# Fitting a nanobody to a Fusobacterium HutD-family protein

A tryptophan near the target's C-terminus is the landmark of this site, sitting in a loop beside strands that mix hydrophobic and charged side chains. The target is a HutD-family protein from Fusobacterium, and the binder is a nanobody. Every structure and effect on binding here comes from computation, with no experiment behind it.

Target: MYTIIKKNEWQSLEWSGGITNQLYIYPKTGDYTTRNFSARISIAETRDESRSQFTSLPGIDRFISNLEGTMKLEHEDHYDIEVHPYEIERFQGSWVTFSTGKYRDFNLMLQGVMGDLYFKELTGDITLHLQEALTFAFIYVIEGSIILDKQIKLEASDLLIATDCRLDVKTDSAKVYYGFVKEWDS

Starting nanobody: EVQLVESGGGLVQPGGSLTLSCAASGFRFGNYRNAWYRQAPGKKRELVAGIYWYGRKAYMDSVKGRFTISRDNAKNSVYLQMNSLRAEDTAVYYCATLVFIESSSLFELKMLWGQGTLVTVSS

Computed backbone of the complex, before any changes:
Amino acid sequence: MYTIIKKNEWQSLEWSGGITNQLYIYPKTGDYTTRNFSARISIAETRDESRSQFTSLPGIDRFISNLEGTMKLEHEDHYDIEVHPYEIERFQGSWVTFSTGKYRDFNLMLQGVMGDLYFKELTGDITLHLQEALTFAFIYVIEGSIILDKQIKLEASDLLIATDCRLDVKTDSAKVYYGFVKEWDS
Amino acid sequence: EVQLVESGGGLVQPGGSLTLSCAASGFRFGNYRNAWYRQAPGKKRELVAGIYWYGRKAYMDSVKGRFTISRDNAKNSVYLQMNSLRAEDTAVYYCATLVFIESSSLFELKMLWGQGTLVTVSS
């Protein structure tokens, strides 16, 4: 079973430091503003290089990767780091975190579930084999294109949400984010 | 090469204690769920305890109050403190985590398992 989220379906929210586009929220009745969700996928873009503080999100795991520009993060009482393109920074939403830079980033937020976010540059065909029951797996196409199971084409900015145990991916060249979400002990 | 290595099993009398350890090599636990499972002779493998990287824990009912799971990110290790041990706790204990493993042109999401460590509770 597949769901494809196209860029024209993104839900945008402007804020003082930029724009955040929600690509997907789970469950679909979920709501970020009340923190009533298990998983959220978003792309944010800052307006300028100003230093700003991340919203405090206790109980939420954060996974951020830089799509464009430079992002410097200061995790108060933990560490400072510069996030280079396509690197994945994993941290807790309860941390006091400041960001500096003009950047566009890919975000995964998890609450009460487990999961991870990865980057891959695909230079040929692969099979994704899900040996565990998942809430969902996802693939976001950064650039290039892929064809799933000889039937479904994903182009840049397309997000796939899938629960199938096996996906045959055809591509000449693509850059993707991918990952999974799994309920505890399911 | 990614792997999990358990240690700390052994023979102990009822009411005794043991600490099991699980060290990861070839990868960092990171944001993965870590769990201890056990399998007694003739029984199915069952979840004993689990922990998220941010500290959320879960236990099977029969071990609540007696067992404590913990994680040390600096040592890349997960522990199971077992107190007030009973004969029914006798089993091979396995450490497990869910990982993505790339193998040639195949990406696999699977549960990575250690080899197990035997715990025997007997007089």

Initially, CDR1 and CDR2 meet the target's Trp184, while CDR3 pairs backbone to backbone with target Thr127, His129 and Gln131. Numbering is sequential along each chain, not by an antibody scheme. Edits are always in the binder, and "the parent" is the best design so far.

## 1. Gly50→Ile, Tyr54→Arg, Ser105→Leu

In CDR2, Gly50 grazes target Trp184 and Tyr54 rests on target Asp61 and Gln92. In CDR3, Ser105 pairs with the backbone of target Thr127. For this mutant, predicted binding is lower, so the parent stays.

The mutant cannot be placed reliably on the target, leaving no contacts to explain the loss.

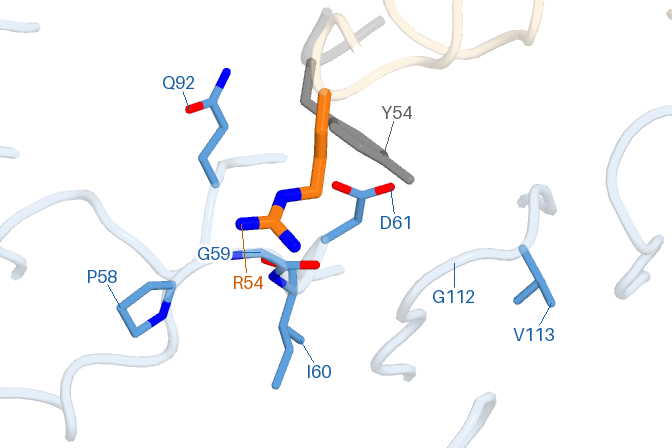
Tyr54→Arg laid onto the parent's pose near target Asp61 and Gln92, with the old side chain gray, the new one orange and the target blue. Dashes in these pictures mark polar contacts in a single prediction; the text goes by what most predictions agree on, which may be fewer bonds.

## 2. Asn34→Met, Tyr54→Phe, Ala58→Lys

Asn34 in CDR1 has no lasting contact, Tyr54 lies on target Asp61 and Gln92, and Ala58 in CDR2 meets target Trp184. Applied to the parent, these edits favor predicted binding and are carried forward.

Phe54 now lies against target Arg90, Phe91 and Gln92. Lys58 stays on target Trp184 and Met34 brushes it. Other contacts rearrange too, so no single edit earns the credit.

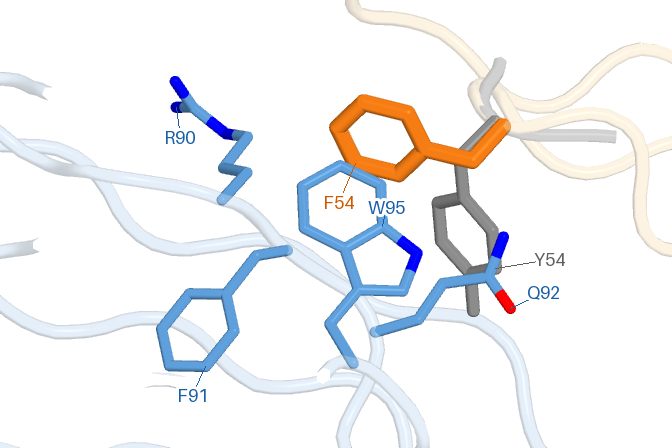
Tyr54→Phe beside target Arg90, Phe91 and Gln92, with the old binder laid onto the new pose.

## 3. Arg56→Tyr, Phe107→Thr

Arg56 in CDR2 touches target Gly59 and forms a salt bridge with target Asp61. Phe107 in CDR3 covers the target's Lys120, Ile126, Leu128 and Tyr178. When evaluated, the pair hurts computed binding and is dropped.

Tyr56 only skims target Gln92. Thr107 keeps the backbone pairing but packs against target Leu128 alone. The lost salt bridge, the reduced hydrophobic cover or both could be responsible.

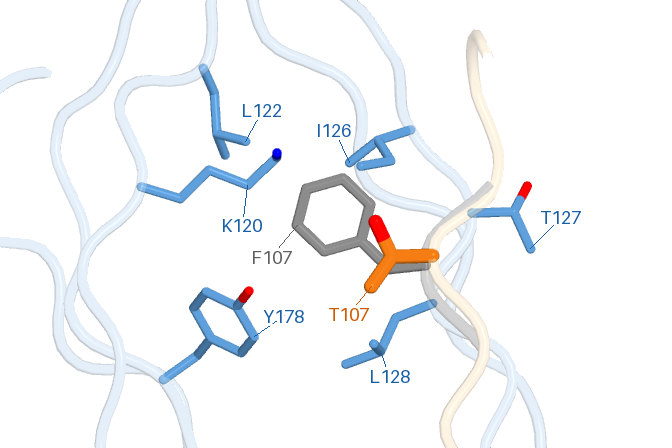
Phe107→Thr among target Lys120, Ile126, Leu128 and Tyr178.

## 4. Phe100→Trp, Ser105→Arg, Phe107→Leu

Phe100 sits on the target's Tyr118, Leu128, Tyr178 and Phe180, Phe107 shares that patch, and Ser105 bonds through its backbone. Together, these edits within CDR3 favor modelled binding, and the mutant becomes the parent.

Trp100 reaches target Leu130, Leu107 retains most of the old packing, and Arg105 keeps the backbone bond. A larger ring beside a smaller neighbour may fit the patch better, though the edits are not separated here.

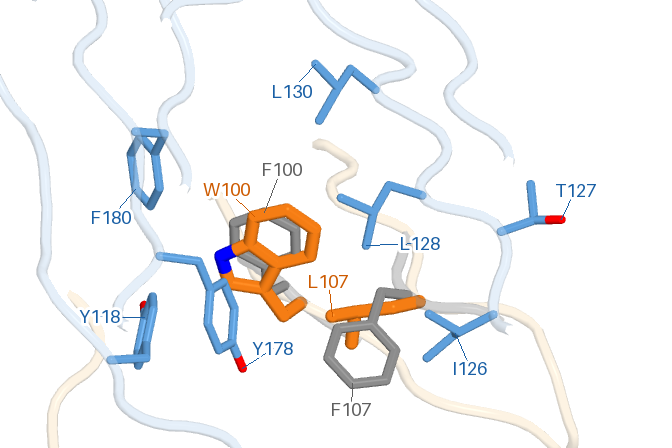
Phe100→Trp and Phe107→Leu against target Tyr118, Leu128, Leu130 and Tyr178.

## 5. Arg33→Asp

Arg33 in CDR1 contacts target Phe63, Met114 and Gly115, hydrogen bonding to the glycine's backbone. By the calculation, the charge reversal appears to boost binding, and it is kept.

Asp33 touches target Met114 and Trp184. Binder Ala35 now also meets that tryptophan, and framework Tyr37 bonds to its backbone. The shorter side chain plausibly lets this face of the nanobody settle closer.

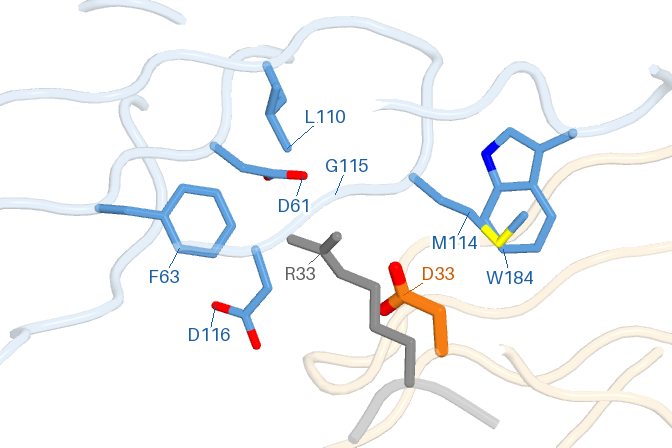
Arg33→Asp near target Phe63, Met114, Gly115 and Trp184.

## 6. Lys110→Val, Met111→Gly

Late in CDR3, Lys110 leans on target Gln131, and Met111 on target Glu132 and Lys182. Set against the parent, this mutant has superior predicted binding and replaces it.

Val110 makes only light contact, while Gly111 keeps a backbone hydrogen bond to target Glu132. The gains lie elsewhere: binder Asp33 forms a salt bridge with target Arg90, and binder Trp100 hydrogen bonds to target Asp116. Trimming bulk may allow those neighbours to seat better.

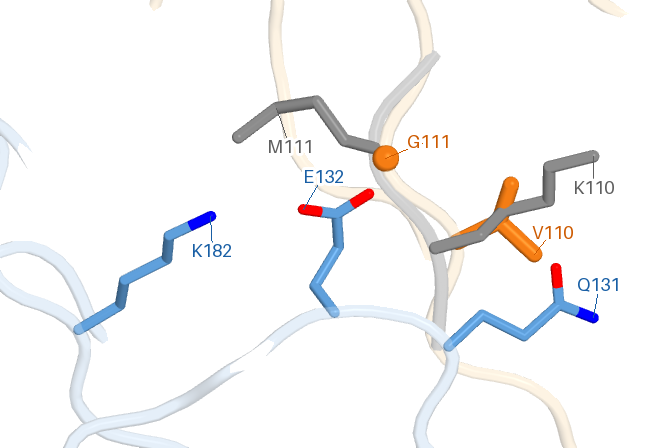
Lys110→Val and Met111→Gly beside target Gln131, Glu132 and Lys182.

## 7. Arg28→Thr

Arg28 in CDR1 makes no persistent contact with the target. For this edit, predicted binding is about steady, and the parent is retained.

Thr28 finds no partner either, which probably explains the indifference.

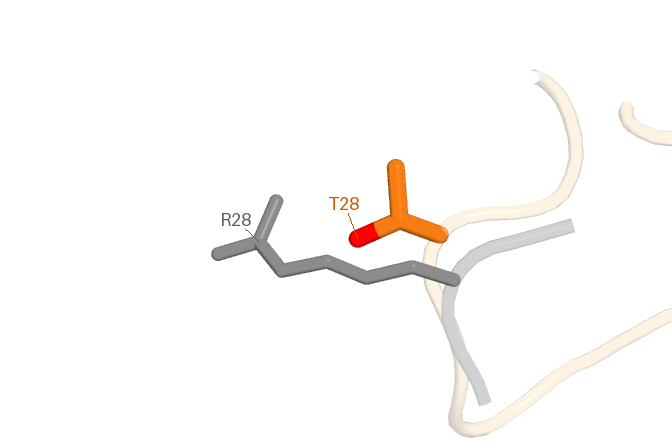
Arg28→Thr, with no target residue near enough to draw.

## 8. Trp53→Thr

Trp53 in CDR2 hydrogen bonds to target Asp61 and lies on target Arg90 and Phe91. Applied to the parent, the edit strongly disfavors modelled binding and is discarded.

Thr53 hardly reaches target Arg90 and Met114, the pose shifts, and binder Leu109 leaves target Leu130. The indole, offering both a broad face and a hydrogen bond donor, likely helps hold the whole nanobody in position.

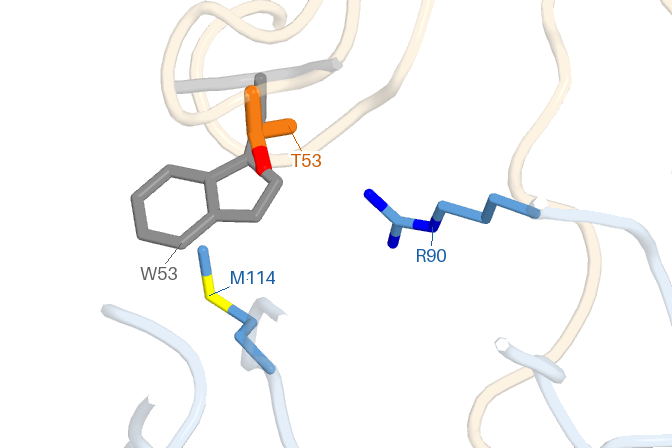
Trp53→Thr near target Arg90 and Met114, with the old binder laid onto the new pose.

## 9. Phe54→Gln

Phe54 rests against target Asp61 and Gln92 in the current parent. On evaluation, glutamine hurts predicted binding, so phenylalanine stays.

Gln54 gains a hydrogen bond to target Asp61, but the binder loses Asp33's salt bridge and Trp100's bond to target Asp116. A new hydrogen bond must repay the cost of shedding water, and this one may be worth less than the ring's packing.

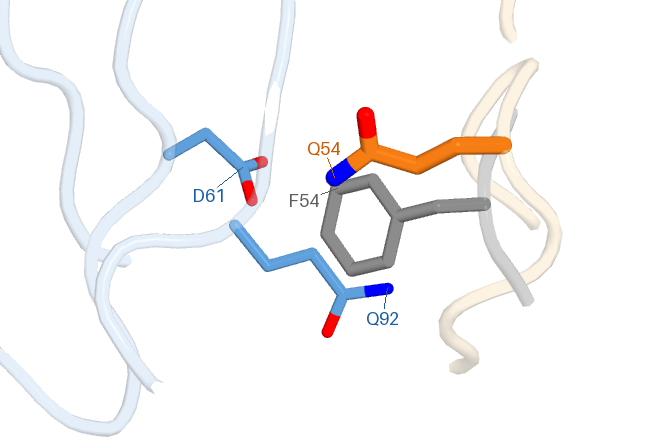
Phe54→Gln beside target Asp61 and Gln92.

## 10. Trp100→Phe

Trp100 bonds to target Asp116 and spans target Tyr118, Leu130, Tyr178, Gly179 and Phe180. This reversion within CDR3 disfavors computed binding and is not kept.

Phe100 holds the aromatic contacts and picks up target Leu128, but loses target Leu130, Gly179 and the hydrogen bond. This isolates a preference for tryptophan, probably for its reach and ring NH.

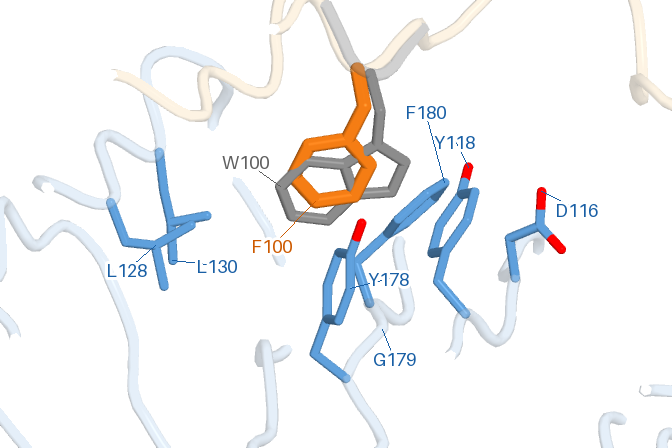
Trp100→Phe among target Asp116, Tyr118, Leu130, Tyr178 and Phe180.

## 11. Ile51→Arg, Leu98→Tyr, Leu107→Phe

Ile51 in CDR2 brushes target Trp184. In CDR3, Leu98 meets target Glu132, Phe180 and Lys182, and Leu107 meets target Tyr178. In the model, the trio appears to compromise binding severely, and the parent stands.

Tyr98 and Phe107 add contacts, yet Asp33's salt bridge and Trp100's hydrogen bond disappear from the binder. Earlier parents carried Phe107, so crowding by Tyr98 or a poorly accommodated Arg51 seems likelier, but neither is tested alone.

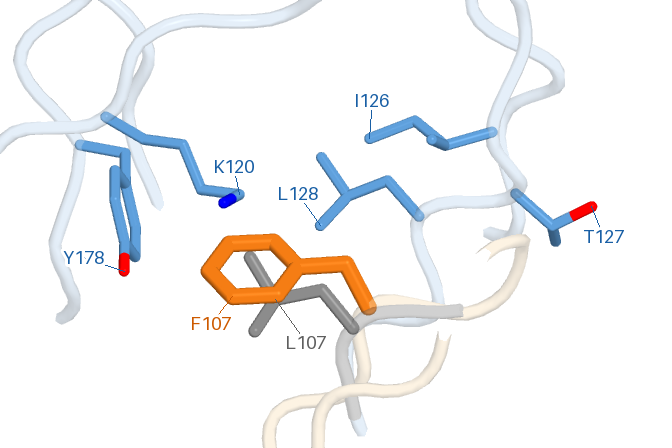
Leu107→Phe near target Lys120, Leu128 and Tyr178.

## 12. Leu107→Asn

Leu107 touches target Tyr178 while its backbone pairs with target Thr127 and His129. Compared with the parent, the mutant is far inferior in predicted binding and is set aside.

Asn107 keeps the pairing but lies on target Ile126 and Leu128, and binder Trp100 loses target Asp116, Gly179 and Phe180. An amide is probably costly against these greasy side chains, and it seems to unsettle the tryptophan too.

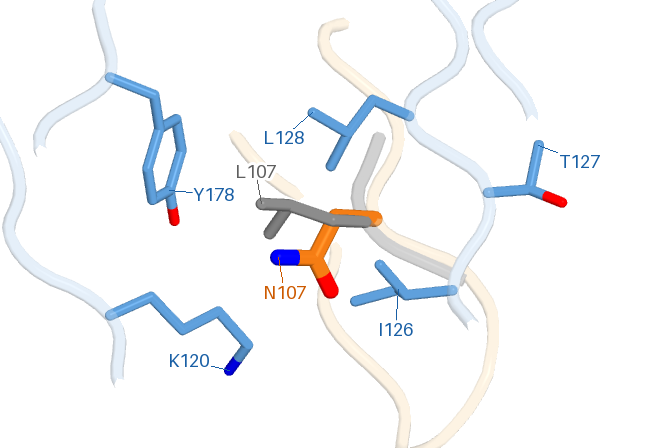
Leu107→Asn beside target Ile126, Leu128 and Tyr178.

## 13. Tyr52→Asp, Trp53→Thr, Arg105→Gly

Tyr52 in CDR2 hydrogen bonds to target Trp184 and the backbone of target Val113. Trp53 engages target Asp61, Arg90 and Phe91, and Arg105 pairs with target Thr127. For these edits, expected binding is lower, and none is kept.

Asp52 lands near target Asp61, where like charges should repel. Gly105 preserves the pairing, and Thr53 hydrogen bonds to target Arg90, which might help explain why the loss is milder than with Thr53 alone.

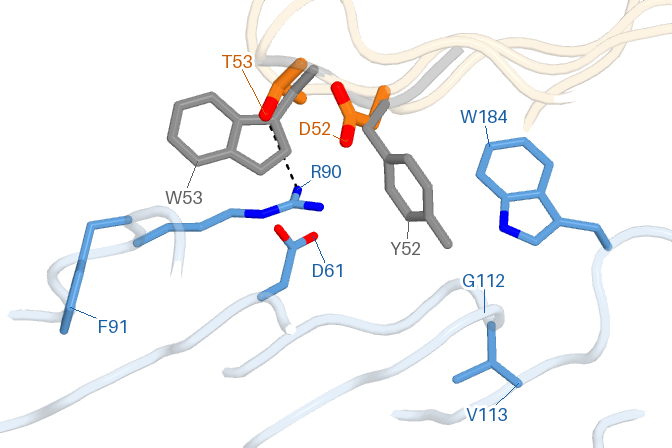
Tyr52→Asp and Trp53→Thr among target Asp61, Arg90, Val113 and Trp184.

## 14. Tyr52→Met, Leu109→Phe

Tyr52 links target Val113 and Trp184, while Leu109 in CDR3 nestles among target Leu130, Leu134 and Phe180. Applied to the parent, the pair sharply disfavors predicted binding and is dropped.

Met52 still touches target Trp184 but lacks tyrosine's hydrogen bonds. Phe109 keeps leucine's partners, yet binder Leu98 loses target Phe180 and binder Asp33 loses its salt bridge. Extra bulk may compound the missing hydroxyl.

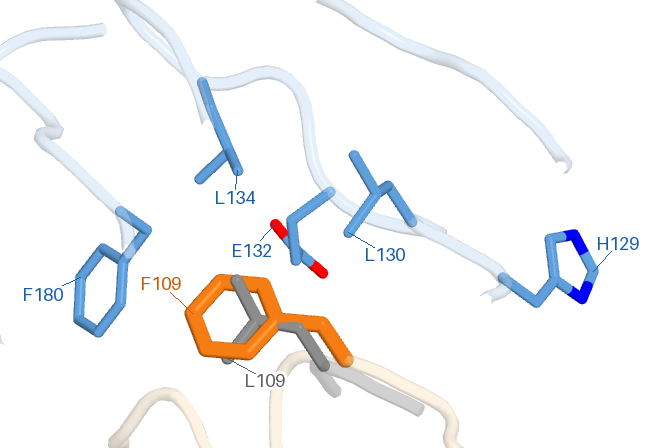
Leu109→Phe against target Leu130, Glu132, Leu134 and Phe180.

## 15. Asn31→Arg, Gly50→Asn, Phe54→Arg

Asn31 in CDR1 skims target Arg90, Gly50 skims target Trp184, and Phe54 covers target Asp61 and Gln92. Evaluated together, the edits hurt modelled binding, leaving the parent unchanged.

Arg54 turns to target Tyr79 and Trp95, and Arg31 remains peripheral. Asn50 presses on target Trp184 while binder Lys58 loses it, so the new contacts may simply displace better ones.

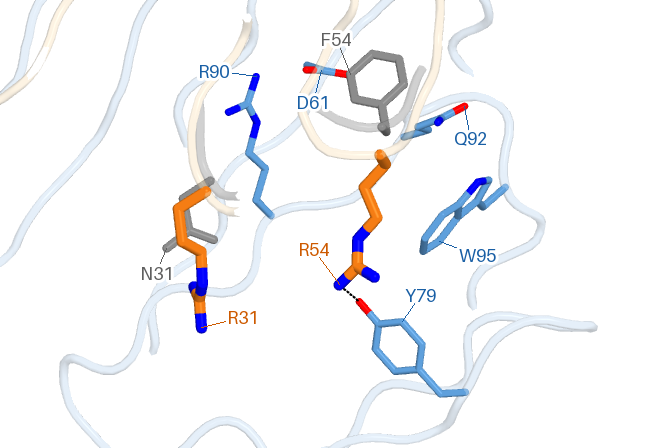
Phe54→Arg and Asn31→Arg with target Asp61, Tyr79, Arg90 and Trp95.

## 16. Tyr52→Leu

Tyr52 lies against target Trp184, hydrogen bonding to it and to target Val113. This edit within CDR2 disfavors predicted binding, so tyrosine remains.

Leu52 retains the packing without the bonds, and binder Asp33 and Ala35 come off target Trp184. Hydrophobic contact alone is apparently insufficient here.

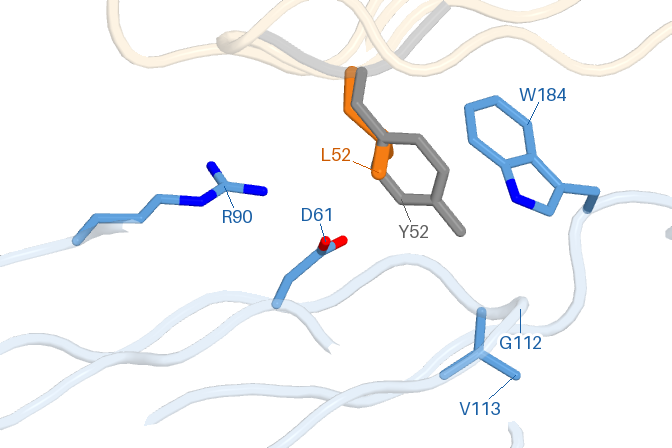
Tyr52→Leu near target Val113 and Trp184.

## 17. Asn31→Ile, Trp100→Arg

Asn31 lightly touches target Arg90, and Trp100 fills the hydrophobic patch beside target Asp116. By the calculation, these edits appear to compromise binding and are not adopted.

Ile31 merely grazes target Asp116. Arg100 contacts target Tyr118 and Tyr178 but gives up target Leu130, Gly179 and Phe180, with no salt bridge to the aspartate. Losing the indole is the likelier cause, given mutant 10.

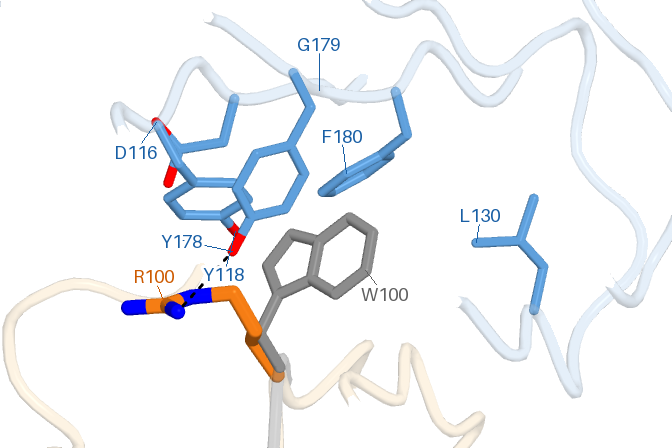
Trp100→Arg among target Asp116, Tyr118, Tyr178 and Phe180.

## What this target wants

The best design is mutant 6, predicted to bind far better than the start. It carries Arg33→Asp, Asn34→Met, Tyr54→Phe, Ala58→Lys, Phe100→Trp, Ser105→Arg, Phe107→Leu, Lys110→Val and Met111→Gly.

Final nanobody: EVQLVESGGGLVQPGGSLTLSCAASGFRFGNYDMAWYRQAPGKKRELVAGIYWFGRKKYMDSVKGRFTISRDNAKNSVYLQMNSLRAEDTAVYYCATLVWIESSRLLELVGLWGQGTLVTVSS

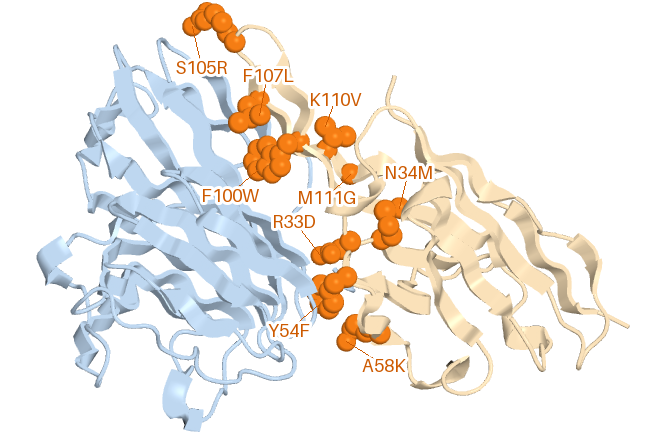
The final complex, with the target pale blue, the binder pale orange and side chains that differ from the start as orange spheres.

The predictions favor a CDR3 that pairs its backbone with target Thr127, His129 and Gln131 and covers the adjacent hydrophobic patch. That means tryptophan at binder position 100, where it can also bond to target Asp116, and a nonpolar residue such as leucine at 107. Leucines at 98 and 109 and small residues at 110 and 111 also look favorable, though only combined edits support them.

Elsewhere on the binder, the predictions favor Tyr52 for its hydrogen bonds, Trp53 against target Arg90 and Phe91, and Phe54 beside target Gln92. They also favor the short, acidic Asp33 between target Arg90 and Trp184.

They argue against polar residues at binder position 107, an acid at 52 near target Asp61, and above all shrinking Trp53. Swapping an interface aromatic for a polar side chain lowers predicted binding here even when a new hydrogen bond forms.